Fitting an antibody to a DUF960 family protein

A small serine on a helix of the target, a DUF960 family protein from Turicibacter sanguinis, sat where the two chains of the starting antibody Fv met, hydrogen-bonded to both.

Target sequence: MKRYLTSGVNEKVPIQIQLFCWNEYDKCNQNQESDYLHIFRIEAIQEVVGYKLNIIHEQEQPLYSCSHQINWNSLIDVDKIYIIKQDDYEIMLLAEEY

Starting design: VH: EVQLQESGPSLVKPSQTLSLTCSVTGDTSSISDVSWIRKFPGNKLEYMGYINYSGRIYYHPSLKSRISITRDTSKNQYYLQLNSVTTEDTATYYCASNSLGVWGAGTTVTVSS VL: DIVLTQSPATLSVTPGDSVSLSCRASQSIFRVLHWYQQKSHESPRLLIKYAKKLMSGIPSRFSGSGSGTDFTLSINSVETEDFGMYFCQQSLLYPLTFGGGTKLEIK

Predicted structure:
Amino acid sequence: MKRYLTSGVNEKVPIQIQLFCWNEYDKCNQNQESDYLHIFRIEAIQEVVGYKLNIIHEQEQPLYSCSHQINWNSLIDVDKIYIIKQDDYEIMLLAEEY
Amino acid sequence: EVQLQESGPSLVKPSQTLSLTCSVTGDTSSISDVSWIRKFPGNKLEYMGYINYSGRIYYHPSLKSRISITRDTSKNQYYLQLNSVTTEDTATYYCASNSLGVWGAGTTVTVSS
Amino acid sequence: DIVLTQSPATLSVTPGDSVSLSCRASQSIFRVLHWYQQKSHESPRLLIKYAKKLMSGIPSRFSGSGSGTDFTLSINSVETEDFGMYFCQQSLLYPLTFGGGTKLEIK
Repeated sequence: MKRYLTSGVNEKVPIQIQLFCWNEYDKCNQNQESDYLHIFRIEAIQEVVGYKLNIIHEQEQPLYSCSHQINWNSLIDVDKIYIIKQDDYEIMLLAEEY
Repeated sequence: EVQLQESGPSLVKPSQTLSLTCSVTGDTSSISDVSWIRKFPGNKLEYMGYINYSGRIYYHPSLKSRISITRDTSKNQYYLQLNSVTTEDTATYYCASNSLGVWGAGTTVTVSS
Repeated sequence: DIVLTQSPATLSVTPGDSVSLSCRASQSIFRVLHWYQQKSHESPRLLIKYAKKLMSGIPSRFSGSGSGTDFTLSINSVETEDFGMYFCQQSLLYPLTFGGGTKLEIK
């Protein structure tokens, strides 16, 4: 299964966040039935020094939601990312691209 | 606001290397990527490749063996090198920020003996 | 590669007419379709991003619609400065690809 990302993801989503979302998508697929659409909501939590990101991985069928926090040291201007599974490829894209 | 401007030779002989520079001025911190695109006679546009803010590079498969895209972030300059050119490489060459939708004015390069 | 087919190749109109320009993709590209205008001796100008998002500074007579494989750029009441070339471009999959363009010209 080939994996792609859009130019929007390439331009706006840090590689560390991309890899995290792919990894959570993969874990989810291994342990349960996977939907064709996976949603990653990104919430910044301001700390005394830097930020934490709360990343919420969701799908609708079957219903699934899992939250993760990661340390982060800059602002991020992306709040929602999708991974879409197609017949012969998987693609990460921005919500505004869907 | 950001501006991009291409520079380089307008005439290159077959088998030589085409070298172009993209200079970025204005709000240079808003640039997350620079792409190279060319427009052939007859108005066909071809996406050649990019370099993004992290230094990641993509090349069009048909050009991969002879293209190089690099940058000097301290000068806000981006470079295109195309080796072993033929007359089929005659085109107007643009640099662009795909995310901002901002293109340079373009520079016309003719490959001729 | 994703092929974008624009039609018509040329559209001749009188100022004040309303027009629609078509772009069809060879596979679904969701909303990852952008519209550019290029006038003679000028750089391309981004009009519409993500099928429908009108860029800042672009007149409201321009609008975009569509998703999947069929996309339309509409110009309500064409003005004399609107004549030129219009390209669609997809950015879903590399290599990024462009349509062949539609020339909007005065009748």

Both the structures and the binding outcomes below were computed, and none was measured. Numbering runs sequentially along each chain, and antibody residues are marked heavy-chain or light-chain.

That serine was the target's S7. The heavy chain covered the target's nearby N10 and E11, while the light chain reached across to its acidic E96 and E97 and terminal Y98. Each variant was made from the running best and compared with it.

The first variant combined light-chain V32→Y and Y94→L. The valine had rested against the target's E97, while the tyrosine had touched target S7 and hydrogen-bonded to N10. The predicted effect was strongly negative, and no reliable pose emerged. Added bulk at one site or a lost hydrogen bond at the other could have been responsible.

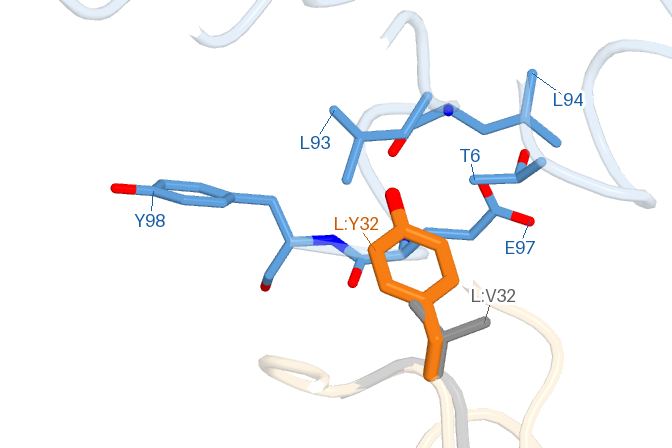
Light-chain V32→Y laid onto the earlier pose near target T6, E97 and Y98, with the old side chain gray, the new one orange and target residues blue. Only one of the repeated predictions is pictured each time, with dashes for its possible hydrogen bonds; the text goes by what most predictions agree on, which may be fewer bonds.

Light-chain F30→L changed a CDR-L1 ring that lay against the target's I84 and Y98. This variant ranked worse and could not be placed with confidence. Leucine is also hydrophobic, so the broad, flat shape of phenylalanine was probably what suited this patch.

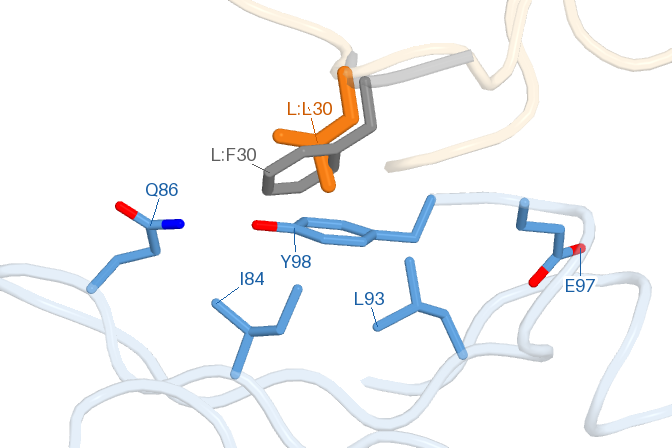
Light-chain F30→L laid onto the earlier pose near target I84, L93 and Y98.

Next came heavy-chain D33→Y with light-chain R31→K. The aspartate had sat close to the target's E11, acid against acid, and the arginine had bonded to the backbone of target E97 and Y98. The pair was predicted to strengthen binding and became the running best. Lysine kept the arginine's contacts, while tyrosine settled against target N10 and E11, although heavy-chain Y50 and N52 lost their hydrogen bonds to N10. Relief of charge repulsion was a plausible reason, but neither substitution was tested alone.

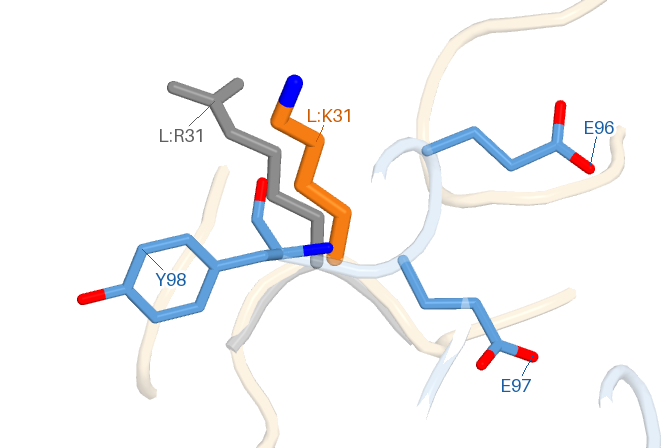
Light-chain R31→K beside target E96, E97 and Y98.

Light-chain V32→T revisited the valine touching the target's E97. The predicted effect was positive, and threonine was kept. It touched the same residue, so the contacts did not explain the gain. A side chain of similar size with a hydroxyl may simply have been a better neighbor for a carboxylate.

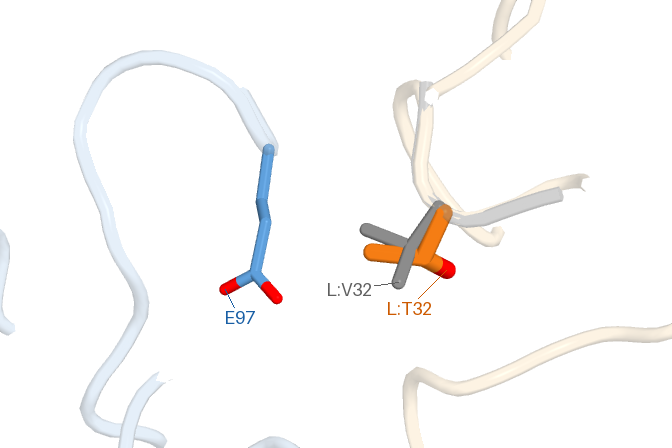
Light-chain V32→T beside target E97.

Light-chain Y94→W enlarged the CDR-L3 ring that met the target's S7 and hydrogen-bonded to its N10. It ranked far worse, with no dependable pose. Tryptophan lacks tyrosine's hydroxyl and may have been too wide for this spot as it was then arranged.

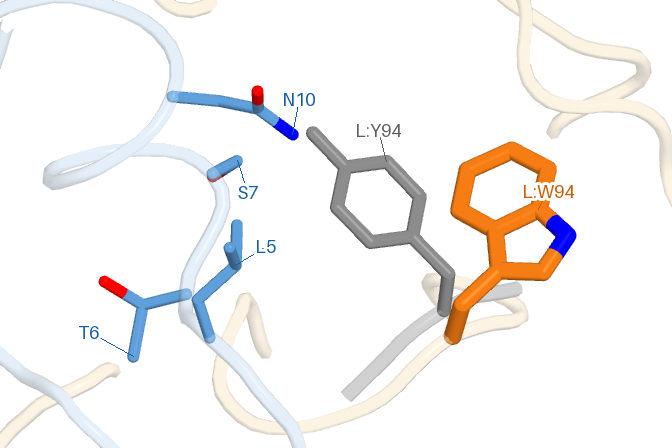
Light-chain Y94→W near target L5, T6, S7 and N10.

Light-chain S91→G changed a serine that held the target's S7 through both backbone and side chain. This was predicted to strengthen binding and was carried forward. Glycine held S7 through backbone alone, and heavy-chain Y33 gained a hydrogen bond to the S7 backbone, while light-chain Y50 lost one to target E97. Removing the side chain may have let the loops settle more comfortably around the helix.

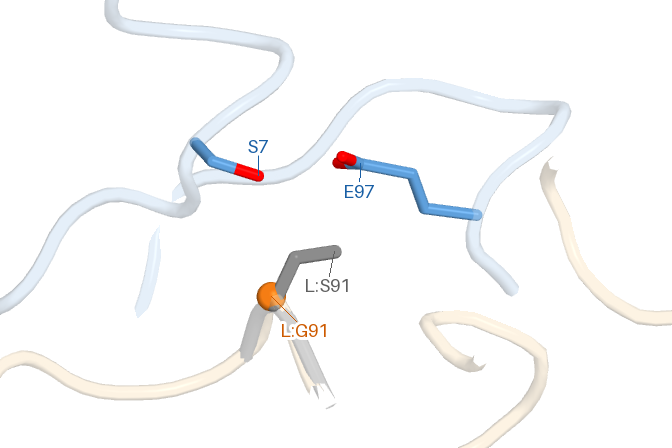
Light-chain S91→G near target S7 and E97.

Heavy-chain Y53→P was paired with light-chain L92→I. The tyrosine had hydrogen-bonded to the backbone of the target's I15, and the leucine had touched target I91. Together they were predicted to weaken binding greatly. Proline made no lasting contact, isoleucine touched target T6 and I91, and hydrogen bonds from heavy-chain S32 and Y33 to the helix were lost or shifted. Proline may have distorted CDR-H2, though the isoleucine could not be ruled out.

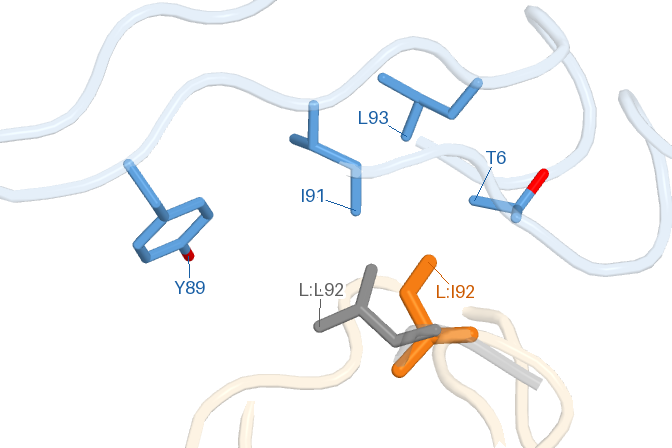
Light-chain L92→I among target T6, Y89, I91 and L93.

Heavy-chain Y53→D and S54→G replaced the same tyrosine and its neighbor, which had no persistent contact. The ranking hardly moved, and the running best stayed. Neither new residue engaged the target steadily, suggesting that the hydrogen bond to target I15 was dispensable.

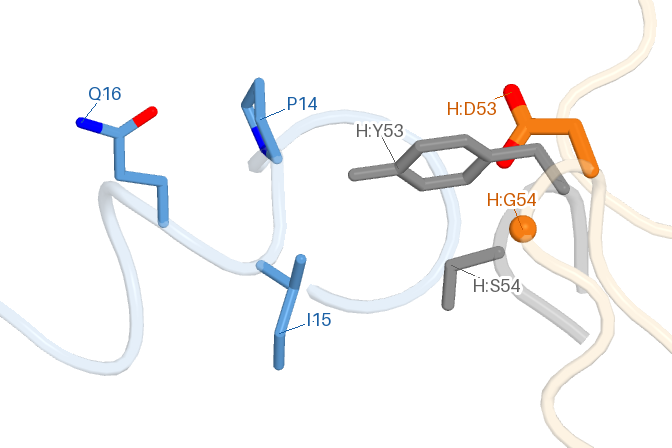
Heavy-chain Y53→D and S54→G near target P14, I15 and Q16.

Light-chain Y94→W was then tried with light-chain G91 in place, the tyrosine still contacting the target's S7 and N10. Again the predicted effect was strongly negative and the pose uncertain. The nearby glycine had apparently not made room for the larger ring.

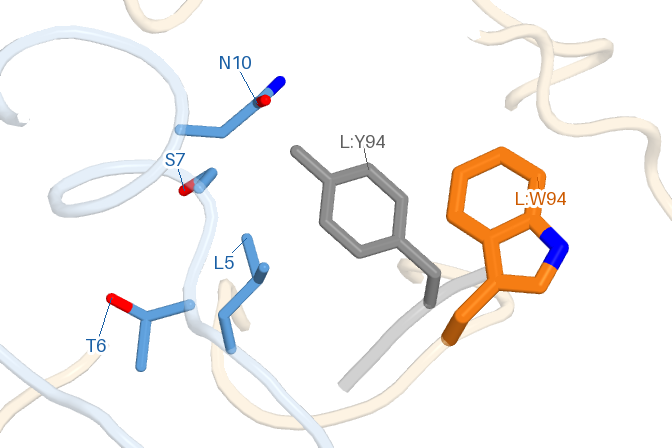
Light-chain Y94→W beside target L5, T6, S7 and N10.

Heavy-chain Y50→R replaced a CDR-H2 ring lying against the target's N10. The variant ranked far worse and gave no trustworthy pose. A flexible, charged side chain was probably a poor substitute for a flat surface against this neutral amide.

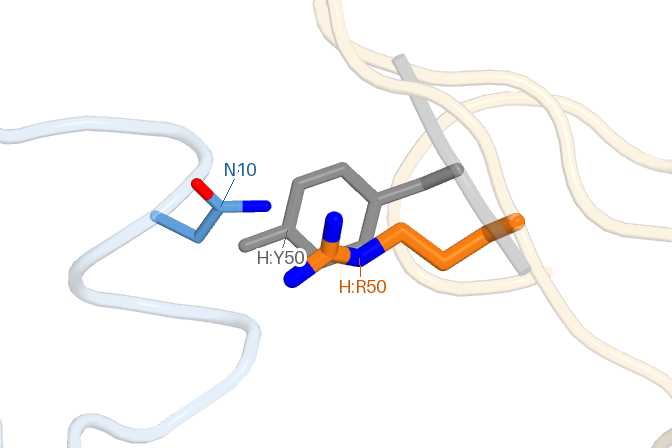
Heavy-chain Y50→R beside target N10.

Light-chain G91→Y added a ring where the glycine backbone bonded to the target's S7. This was predicted to weaken binding sharply, and the complex could not be modelled reliably. With the two backbones so close, there was likely no space for tyrosine.

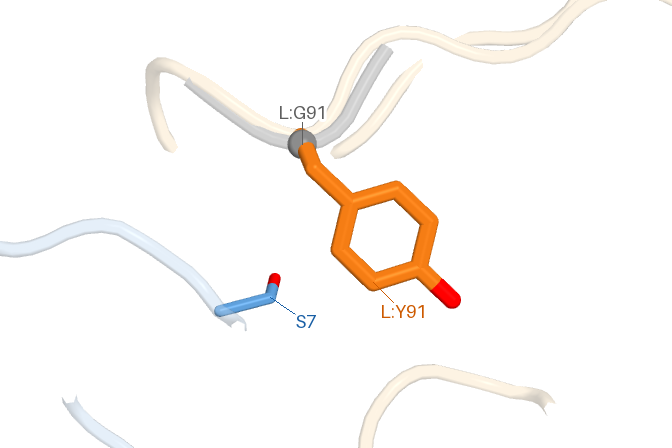
Light-chain G91→Y beside target S7.

Light-chain L96→W enlarged another CDR-L3 residue touching the target's S7. It ranked better and became the running best. Tryptophan covered target T6 as well as S7, light-chain K53 gained a salt bridge to target E96, and light-chain L93 reached target Y89. Meanwhile, light-chain Y94 let go of target S7 and N10. The broader packing and the new charge pair probably outweighed that loss.

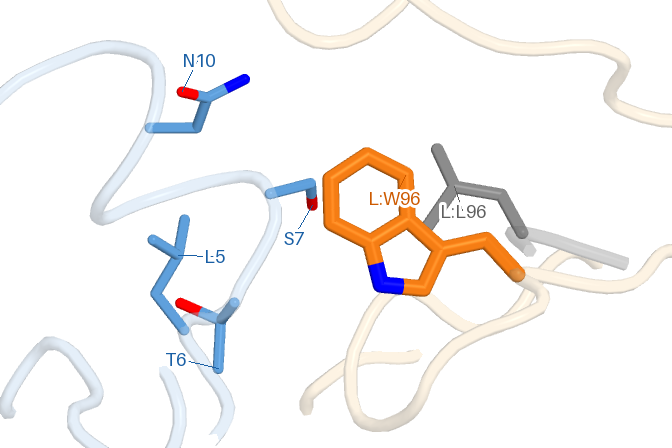
Light-chain L96→W near target L5, T6, S7 and N10.

Light-chain Y94→W came up again, with the tyrosine now resting on the target's Y4. This time the predicted effect was neutral, and tyrosine stayed. Tryptophan only grazed Y4. Light-chain W96 was the sole difference from the previous attempt, so it had likely made position 94 more tolerant by relieving it of its role at the helix.

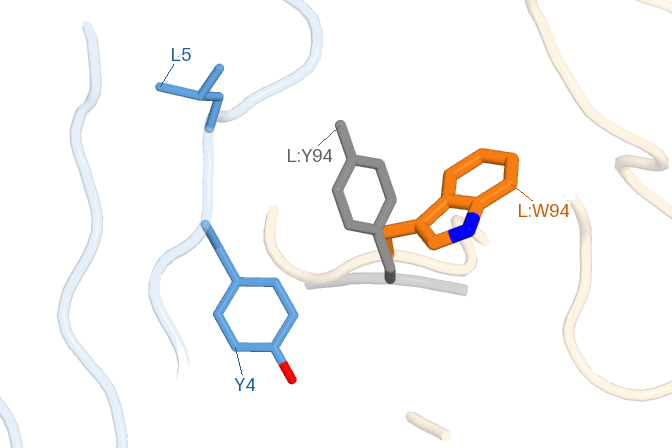
Light-chain Y94→W near target Y4 and L5.

Light-chain Y50→I and G91→T arrived together. The tyrosine had lain across the target's E96 and E97, and the glycine had bonded to the backbone of target S7. The predicted effect was positive, and both were kept. Isoleucine touched the same glutamates, while threonine retained the backbone bond and added packing and another hydrogen bond to S7. Heavy-chain Y33 and S99 lost their bonds to the S7 backbone. Threonine may have been just small enough to fill the space, but its share of the gain was not isolated.

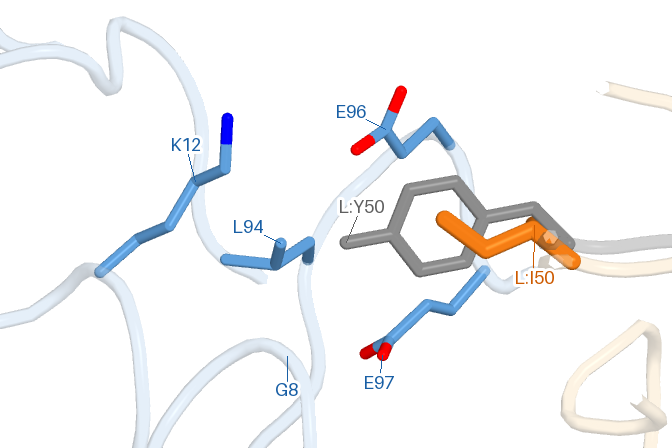
Light-chain Y50→I near target G8, K12, E96 and E97.

Heavy-chain S32→K changed a CDR-H1 serine that touched the target's E11 and hydrogen-bonded to its backbone. Predicted binding was essentially unchanged, so serine remained. Lysine still touched E11, but it lost the hydrogen bond and formed no salt bridge. Merely placing an opposite charge nearby was apparently not enough.

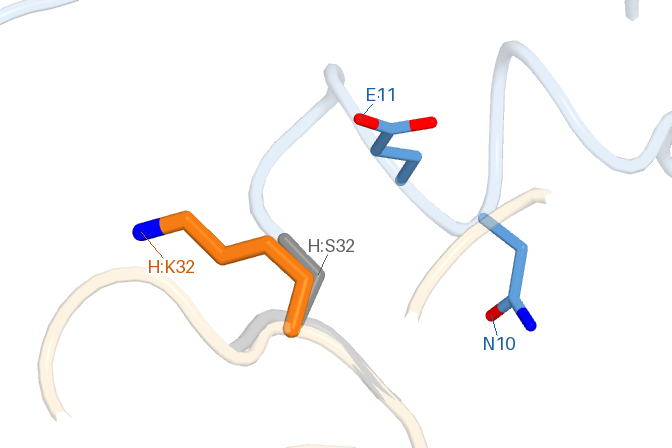
Heavy-chain S32→K beside target N10 and E11.

Light-chain L93→G removed a side chain nestled against the target's Y4 and Y89. The variant ranked far worse. Glycine scarcely reached Y4, and light-chain T91 lost its backbone bond to target S7. The leucine probably both covered the aromatic patch and helped keep CDR-L3 in shape.

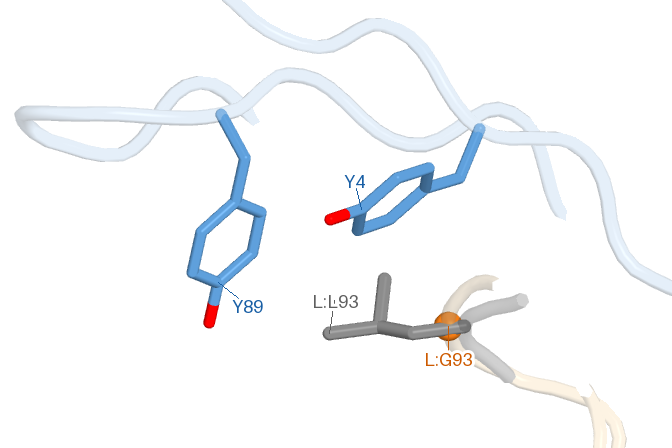
Light-chain L93→G near target Y4 and Y89.

Heavy-chain Y33→R was combined with light-chain K53→E. The tyrosine had covered the target's N10 and E11, and the lysine had paired with target E96. This was predicted to weaken binding substantially. Arginine hydrogen-bonded to target N10 and the S7 backbone, but heavy-chain S32 lost hold of target E11, and the new glutamate made no stable contact. Turning a salt bridge into a meeting of like charges probably hurt, though the arginine may have contributed.

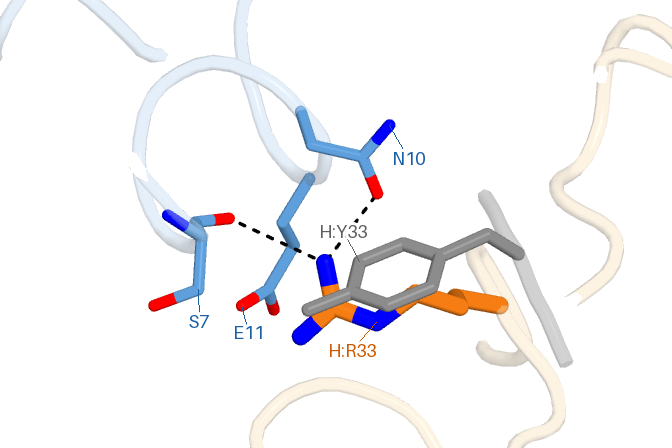
Heavy-chain Y33→R near target S7, N10 and E11.

Heavy-chain S32→W put a large ring in place of the serine at the target's E11. It ranked about the same and was not kept. Tryptophan preserved the bond to the E11 backbone and spread over target K12, V13 and P14, while light-chain K49 gained a salt bridge to E11. The contacts did not explain why this brought no benefit.

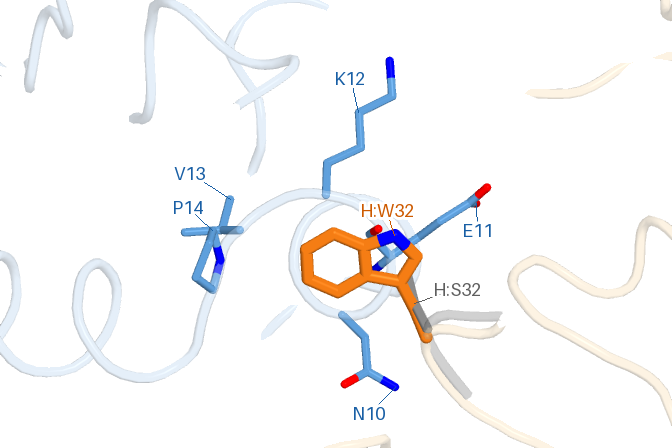
Heavy-chain S32→W along target N10, E11, K12, V13 and P14.

The overall best carried heavy-chain D33→Y and light-chain R31→K, V32→T, Y50→I, S91→T (by way of glycine) and L96→W. It ranked far better than the starting design, and its interface was predicted with confidence.

Final design: VH: EVQLQESGPSLVKPSQTLSLTCSVTGDTSSISYVSWIRKFPGNKLEYMGYINYSGRIYYHPSLKSRISITRDTSKNQYYLQLNSVTTEDTATYYCASNSLGVWGAGTTVTVSS VL: DIVLTQSPATLSVTPGDSVSLSCRASQSIFKTLHWYQQKSHESPRLLIKIAKKLMSGIPSRFSGSGSGTDFTLSINSVETEDFGMYFCQQTLLYPWTFGGGTKLEIK

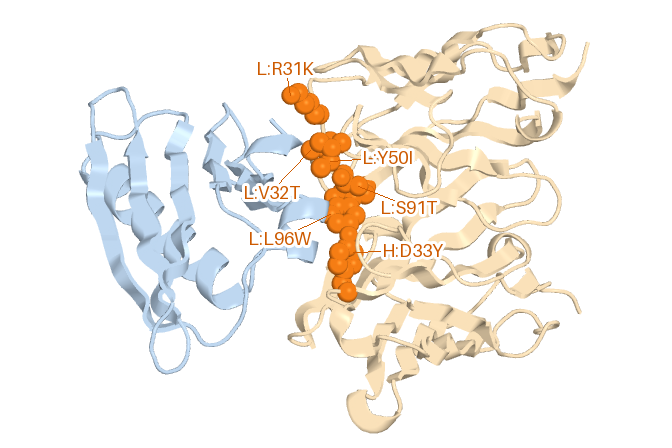
The whole final complex, with the target pale blue, the antibody pale orange and side chains that differ from the start as orange spheres.

Around the target's S7, the predictions favored a small residue at light-chain 91, glycine or threonine, bonding backbone to backbone, with tryptophan alongside at light-chain 96. Over target N10 and E11, they favored designs with neutral aromatic rings at heavy-chain 33 and 50. The target's hydrophobic patches were best served by light-chain F30 on I84 and Y98 and light-chain L93 on Y4 and Y89. At target E96 and E97, the preferred design offered a compact polar light-chain T32, a backbone bond from light-chain K31, packing from light-chain I50 and a salt bridge from light-chain K53.

The predictions argued against tyrosine at light-chain 91, arginine at heavy-chain 50 and smaller side chains at light-chain 30 or 93. Proline at heavy-chain 53 and an acid at light-chain 53 were suspect, though each was seen only in a pair. Heavy-chain 32 tolerated very different side chains without gain, and light-chain 94 was best left as tyrosine, especially while it contacted the target's S7 and N10.